Researcher: The target is a stress-response A/B barrel domain-containing protein from Actinomycetes: MIFHINRLTPKANLGDEQVEACLDLLREVGETCPAVKSYVVGPHPVEGFAYGAVFVIEDLDGYYEYLNHPAHLRLELEGIGLLARFEAFDLTDSDDPEIKAKIEQVQARHFAEHPEIAALVAQAASFTRPGGEG

The starting nanobody, numbered sequentially along its chain, is: QVQLQESGGGSVQAGGSLTLSCAASGYTNEFNIIGWFRQAPGKENEGVAAIILDDDYATYADSVKGRFTISRDNAKDTVYLRMNSLKPEDTAIYYCASIELDGSRSVPLAYWGQGTQVTVSS

Here is the predicted structure of the unmutated complex.
């Protein structure tokens, strides 16, 4: 199992309806992607964040399907620009000593296959890079 | 720190060819992506091609498939974009960018070059 975890804070200038629409993009992934076995989207903060989401995915094939699912592509295309802050990471119960490198390879392939998403992420990441004014 | 330097831009007539180079160094992760992106006047930034440095897996935007080829030279840490059958709509500032996956987190880091102008006249 791979637990894909997102933590996010929407931009301060968004109204309640826009924030809810952002969370609905996450919920649509959980509701429509067959690779997602269960999901949670919650309004409760983790330190420094306003909301969180967890997607439970069975394996690397499911992870690749999740990343490239139309609902997830829409989340990336429409959602990244709405965030003031985000963080993503994975927890896994895999015994594979290479699992970290394999997850990273799946992510790299996703970005390489979607240049328009890579451009959005690269622009957003320039506002969050290490050593920036914080 | 990743450092990127583009070169090879210029002016050509429609149907012509150019090769852009991106000299890249300072990688800290084995799963780096180098991409070529372009911005035409009055348009948003558009992804053109990308290559994964681990296994040289390459992808292309539909608008350039069959005309552009991305490749690399490991000995020189250089990524190339060979552009053939150029059209006026390919006129843009072309940027080399790196997306680096931090092994401690799933949050990517991005570095941009300064850009190189490509002008295609009819």
């Amino acid at each position: 199992m791979i637990f894909h975890i997102n933590r996010l804070t929407p931009k301060a200038n968004l109204g309640d309806e826009q924030v809810e629409a952002c969370l609905d993009l996450l919920r649509e992934v959980g509701e429509t992607c067959p690779a997602v076995k269960s999901y949670v989207v919650g309004p409760h903060p983790v330190e420094g964040f306003a909301y969180g989401a967890v997607f439970v995915i069975e394996d690397l094939d499911g992870y690749y399907e999740y990343l490239n699912h139309p609902a997830h592509l829409r989340l990336e295309l429409e959602g990244i620009g709405l965030l003031a802050r985000f963080e993503a990471f994975d927890l896994t119960d895999s015994d594979d000593p290479e699992i970290k490198a394999k997850i990273e390879q799946v992510q790299a392939r996703h970005f390489a296959e979607h240049p328009e998403i890579a451009a959005l992420v690269a622009q957003a990441a320039s506002f969050t890079r290490p050593g920036g004014e914080g | 720190q990743v450092q990127l330097q583009e070169s090879g831009g210029g002016s050509v007539q429609a149907g012509g060819s150019l090769t852009l180079s991106c000299a890249a160094s300072g990688y800290t992760n084995e799963f780096n992506i180098i991409g070529w992106f372009r911005q035409a006047p009055g348009k948003e930034n558009e992804g053109v091609a990308a290559i994964i440095l681990d296994d040289d897996y390459a992808t292309y935007a539909d608008s350039v498939k069959g005309r552009f080829t991305i490749s690399r030279d490991n000995a020189k840490d250089t990524v190339y974009l060979r552009m053939n059958s150029l059209k006026p709509e390919d006129t843009a500032i072309y940027y080399c960018a790196s997306i680096e996956l931090d092994g401690s987190r799933s949050v990517p880091l991005a570095y941009w070059g300064q850009g190189t102008q490509v002008t295609v006249s009819s």

Modeller: All the structures and binding effects here come from computation, not measurement.

Researcher: If E30I and Y57H go into the binder, is the predicted complex more or less stable?

Modeller: Less stable. In CDR2, Y57 lies against the target's R109 and E113 and hydrogen-bonds to E113. The shorter histidine keeps only R109, which may explain the loss. Position 30, in CDR1, makes no lasting contact either way.

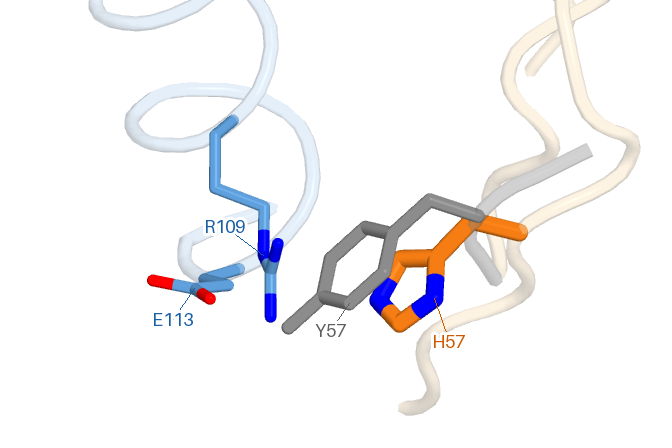
Y57H beside target R109 and E113, with the old side chain gray, the new one orange and target residues blue. In every panel, a dashed line is a polar contact in that particular model; the text goes by what most predictions agree on, which may be fewer bonds.

Researcher: Are F31D and V107I likely to reinforce the interaction?

Modeller: No, they likely undermine it. The CDR1 ring of F31 covers the target's helical A101, E104 and Q105, while aspartate holds none of them. In CDR3, position 107 trades target E87 for F86, and the binder's I99 and S106 lose contacts too. Removing the ring is a plausible cause.

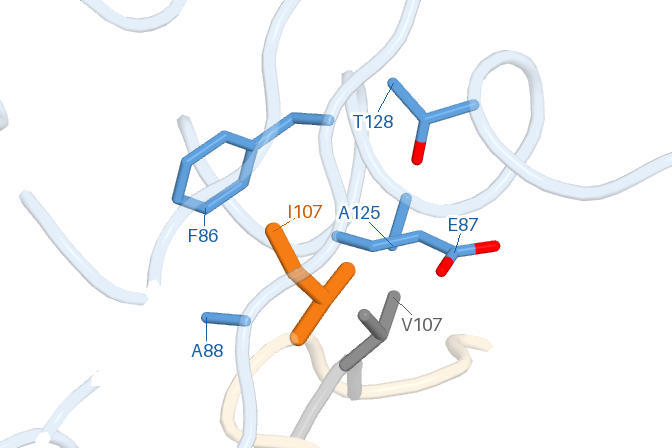
V107I near target F86, E87 and A125.

Researcher: Do G103L and S104A, in CDR3, reduce predicted affinity?

Modeller: Yes, it seems to decrease. Leucine settles against the target's K100 and I103, while alanine gives up serine's faint touch on K100. Elsewhere the binder's A50 and I99 lose packing and S106 loses its hydrogen bond to target D90, perhaps outweighing the gain.

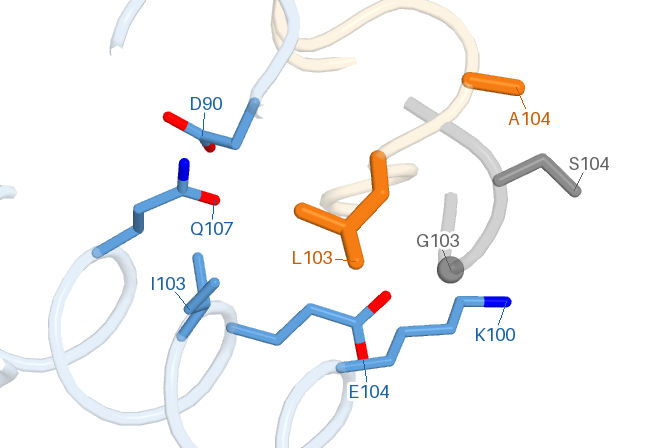
G103L and S104A near target K100, I103 and E104, with the old binder laid onto the new pose.

Researcher: Are D55S and L101E bad news for binding?

Modeller: Yes, very bad news in the prediction. No reliable binding arrangement emerges. D55, in CDR2, only grazes target Q105, but L101, in CDR3, nestles against target Q107, A108 and F111. A charge probably suits that largely nonpolar patch poorly.

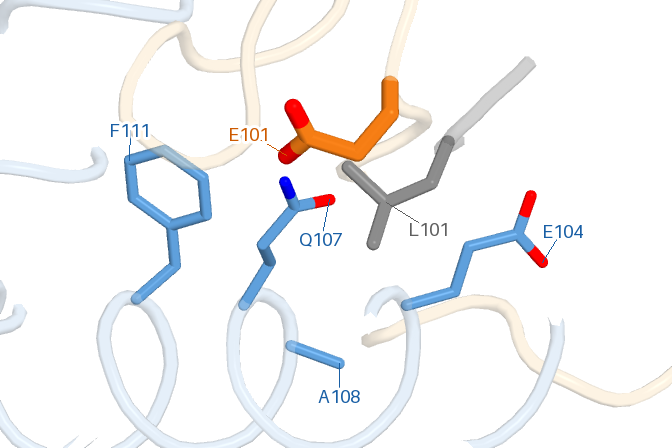
L101E near target Q107, A108 and F111, with the variant laid onto the earlier design's pose.

Researcher: With T59R and D102F, is the modelled complex more or less stable?

Modeller: Less stable. In CDR2, arginine keeps threonine's packing on target A112 and E113 but loses its hydrogen bond to the A112 backbone. In CDR3, position 102 goes from brushing target E104 to lying on F86 and A88. The binder shifts, and its S106 exchanges hydrogen bonds to target D90 and Q107 for one to E87, so the cause is hard to place.

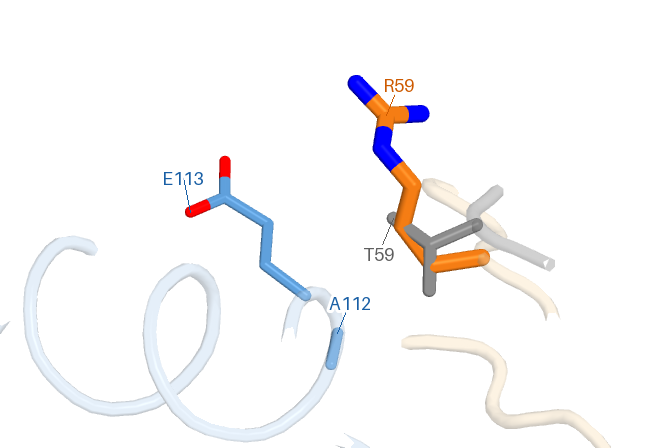
T59R beside target A112 and E113.

Researcher: Should we expect D55L and L101R to strengthen the interaction?

Modeller: No, they likely undermine it severely. Again the binder finds no dependable placement. Both charges at its position 101 have now accompanied large losses, suggesting that leucine's nonpolar character matters, though position 55 also changes each time.

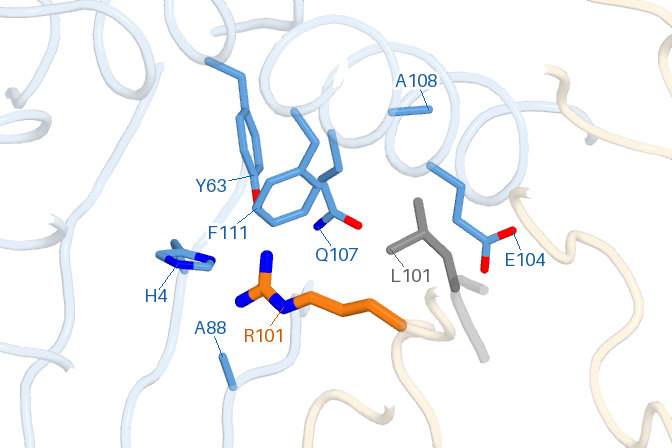
L101R near target Q107, A108 and F111.

Researcher: Do I99F, S106G and L109I, all in CDR3, lower affinity?

Modeller: No, predicted affinity rises greatly, and this variant becomes the parent sequence. Phenylalanine extends isoleucine's contact with target A118 to A119; small alanines leave room for a broad ring. Glycine gives up serine's hydrogen bonds to target A88, D90 and Q107, and position 109 loses faint contacts with A125 and R129. The binder resettles, bringing its I33 onto target F111 and A112 and its F37 onto P115. Better overall packing may be responsible, but no substitution is isolated.

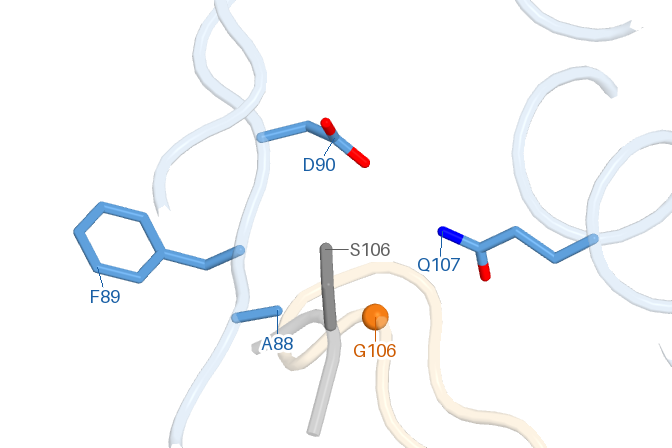
S106G near target A88, D90 and Q107.

Researcher: Do D54S and G103R spell trouble for binding?

Modeller: No, the prediction is good news, and both join the parent sequence. Where glycine offers a backbone hydrogen bond to target E104, arginine packs against it and forms a salt bridge, apparently worth the nearby positive charge of target K100. Position 54, in CDR2, loses a marginal touch on target Q105, which the binder's D55 now hydrogen-bonds. The binder's R105 also gains a backbone bond to target A88.

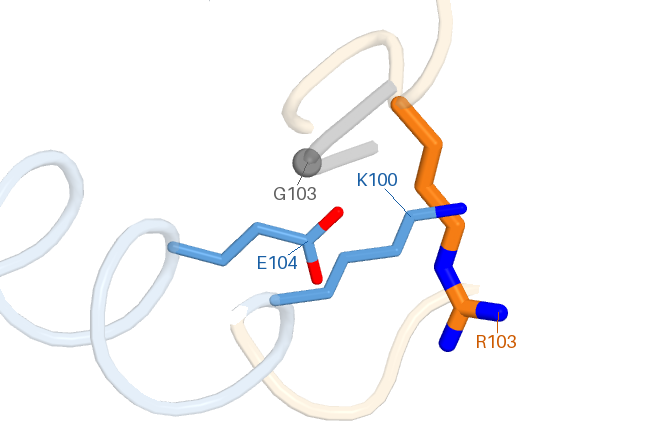
G103R beside target K100 and E104.

Researcher: Would F31N, T59N, S104Y and G106T make the predicted complex more or less stable?

Modeller: Less stable. N31 replaces the ring's packing with a hydrogen bond to target E104. N59 bonds to the target backbone at E113 instead of A112, and leaves A112 uncovered. Y104, like the serine, contributes little contact. T106 adds packing on target F89, D90 and Q107, but neighbouring binder R105 loses its backbone bond. The new contacts apparently fail to repay those lost.

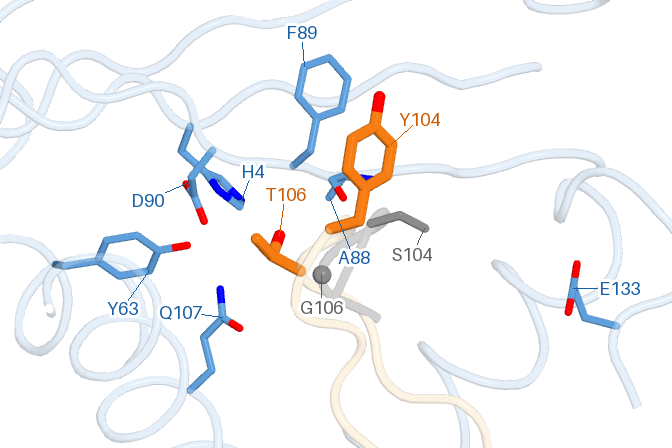
G106T and S104Y near target A88, F89, D90 and Q107.

Researcher: Is the interaction likely to be reinforced by I33F, D55E and S104G?

Modeller: No, likely weakened. In CDR1, F33 keeps target F111 and A112 but swaps A108 for A118. E55 adds a salt bridge to target R109, and G104 only skims the surface. Meanwhile the binder's R103 loses its salt bridge to target E104, so gains in one loop may be costing another.

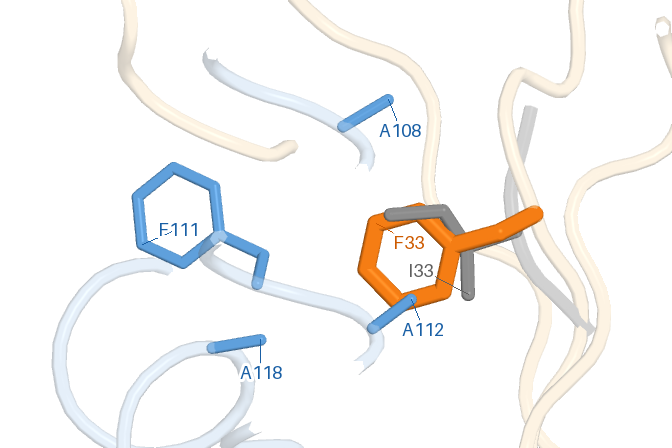
I33F among target A108, F111, A112 and A118.

Researcher: Do F31N, A58T and V107L reduce affinity?

Modeller: Yes, predicted affinity falls. Asparagine again exchanges the ring's packing for a hydrogen bond to target E104. Position 58, in CDR2, stays out of contact, and leucine retains valine's contacts with target F86 and A125 but not V121. F31 is the recurring suspect.

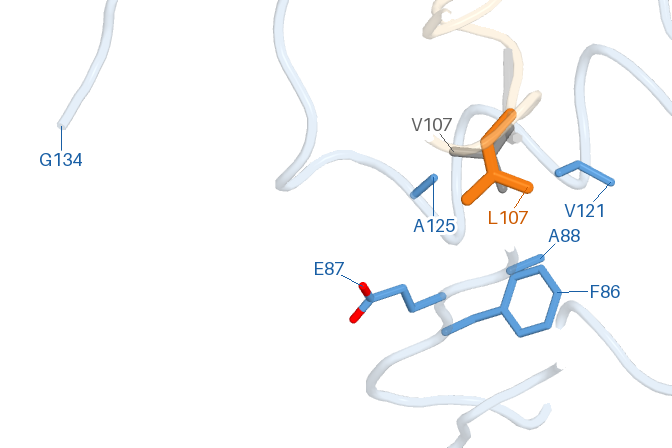
V107L near target F86, V121 and A125.

Researcher: Are N29D, E30S, R105I and V107L bad news for binding?

Modeller: No, they are predicted to be good news, and all enter the parent sequence. Position 29, in CDR1, remains out of contact. Unlike glutamate, S30 rests on target A101 and hydrogen-bonds to E104, an acid that glutamate might repel. I105 keeps arginine's contact with target E87 and backbone bond to A88, and adds nonpolar A125. L107 this time holds target F86, V121 and A125, so its effect may depend on its companions.

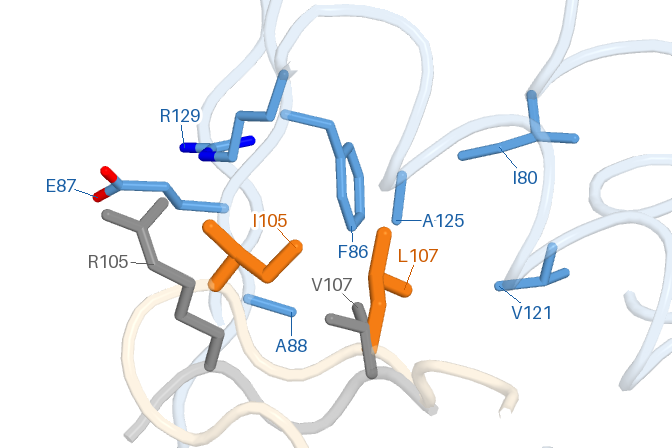
R105I and V107L near target F86, E87, A88, V121 and A125.

Researcher: With S54E and L101S, is the computed complex more or less stable?

Modeller: Much less stable. Position 54 loses only a glancing contact with target Q105. L101 by now leans on target E104, and serine loses that. The binder's S30 also loses its hydrogen bond, and F31 leaves its current partners, target Q107 and F111. Leucine may therefore brace CDR1 as well.

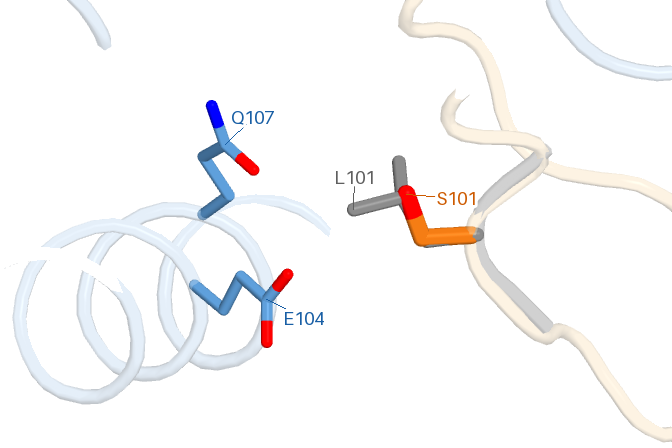
L101S near target E104 and Q107.

Researcher: Are F99V and L101R likely to reinforce the interaction?

Modeller: No, they likely undermine it badly, leaving no trustworthy bound structure. Valine is probably too small to replace a ring spanning target A118, A119 and A122. Arginine removes the leucine resting on target E104, and the chance of a salt bridge there does not rescue the variant.

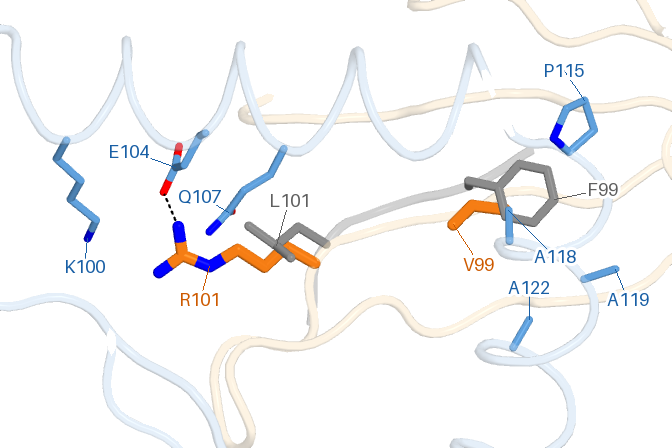
L101R and F99V near target E104, A118, A119 and A122.

Researcher: Do F31P, I52V, S54G and L101T reduce predicted affinity?

Modeller: Yes, it appears to drop. Proline gives up the ring's contacts with target Q107, A108 and F111. In CDR2, the shorter V52 keeps target A108 and R109 but misses A112, while position 54 still just brushes Q105. T101 leaves target E104 and merely grazes Q107. Smaller side chains seem to leave the helix underpacked.

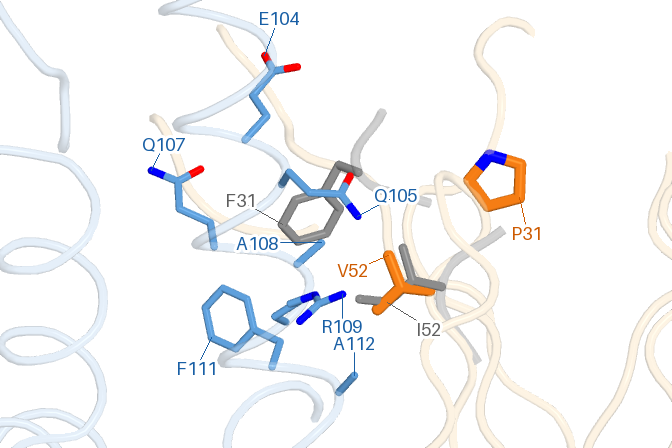
I52V and F31P near target A108, R109, F111 and A112.

Researcher: Are R103K and Y111K bad news for binding?

Modeller: Neither good nor bad in the prediction, so the parent sequence stays. Lysine preserves the salt bridge to target E104, suggesting that either positive side chain serves. Binder position 111 has no stable contact before or after.

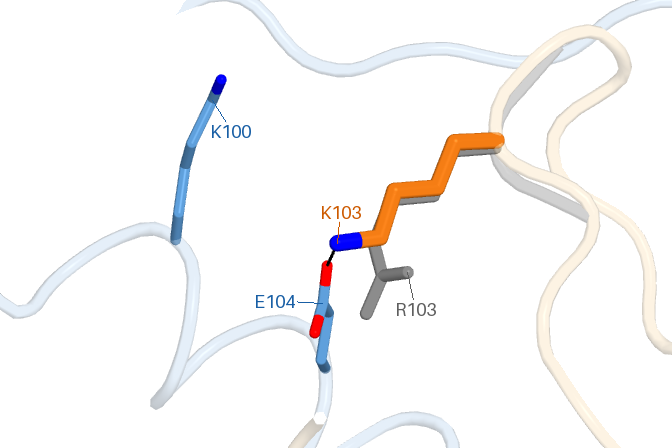
R103K beside target K100 and E104.

Researcher: Which design is best overall?

Modeller: The one carrying N29D, E30S, D54S, I99F, G103R, R105I, S106G, V107L and L109I, predicted to bind far better than the start, with a confidently modelled interface: QVQLQESGGGSVQAGGSLTLSCAASGYTDSFNIIGWFRQAPGKENEGVAAIILSDDYATYADSVKGRFTISRDNAKDTVYLRMNSLKPEDTAIYYCASFELDRSIGLPIAYWGQGTQVTVSS

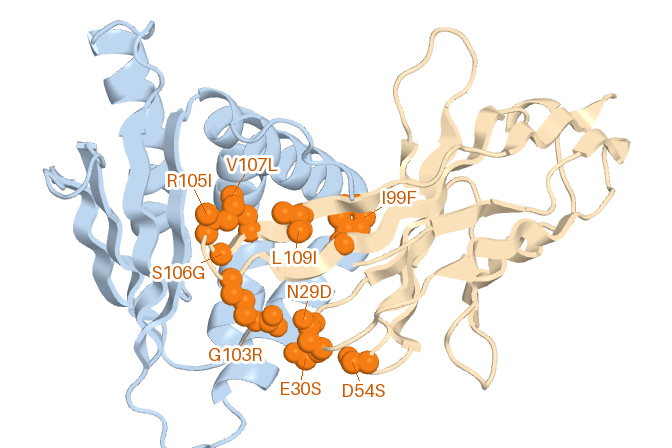
The whole final complex, with the target pale blue, the binder pale orange and side chains that differ from the start as orange spheres.

Researcher: What does this target want from a binder?

Modeller: The predictions favor nonpolar coverage of its alanine-rich helices, though substitutions always come in groups, so individual roles are inferred. The binder's F31, I33 and I52 cover the target's A108, F111 and A112 between them, and L101 seems to support that packing. An aromatic at binder 99 spans target A118, A119 and A122. Aliphatic residues at binder 105 and 107 cover target F86, E87, V121 and A125, with a backbone bond to A88.

Polar groups are favored where they have partners: serine at binder 30 and arginine or lysine at 103 for target E104, D55 for target R109, Y57 for E113, and T59 for the A112 backbone.

The predictions argue most strongly against charged or small polar replacements for the binder's L101. They also discourage removing the rings at binder 31 and 99, or adding a contact that costs established ones nearby.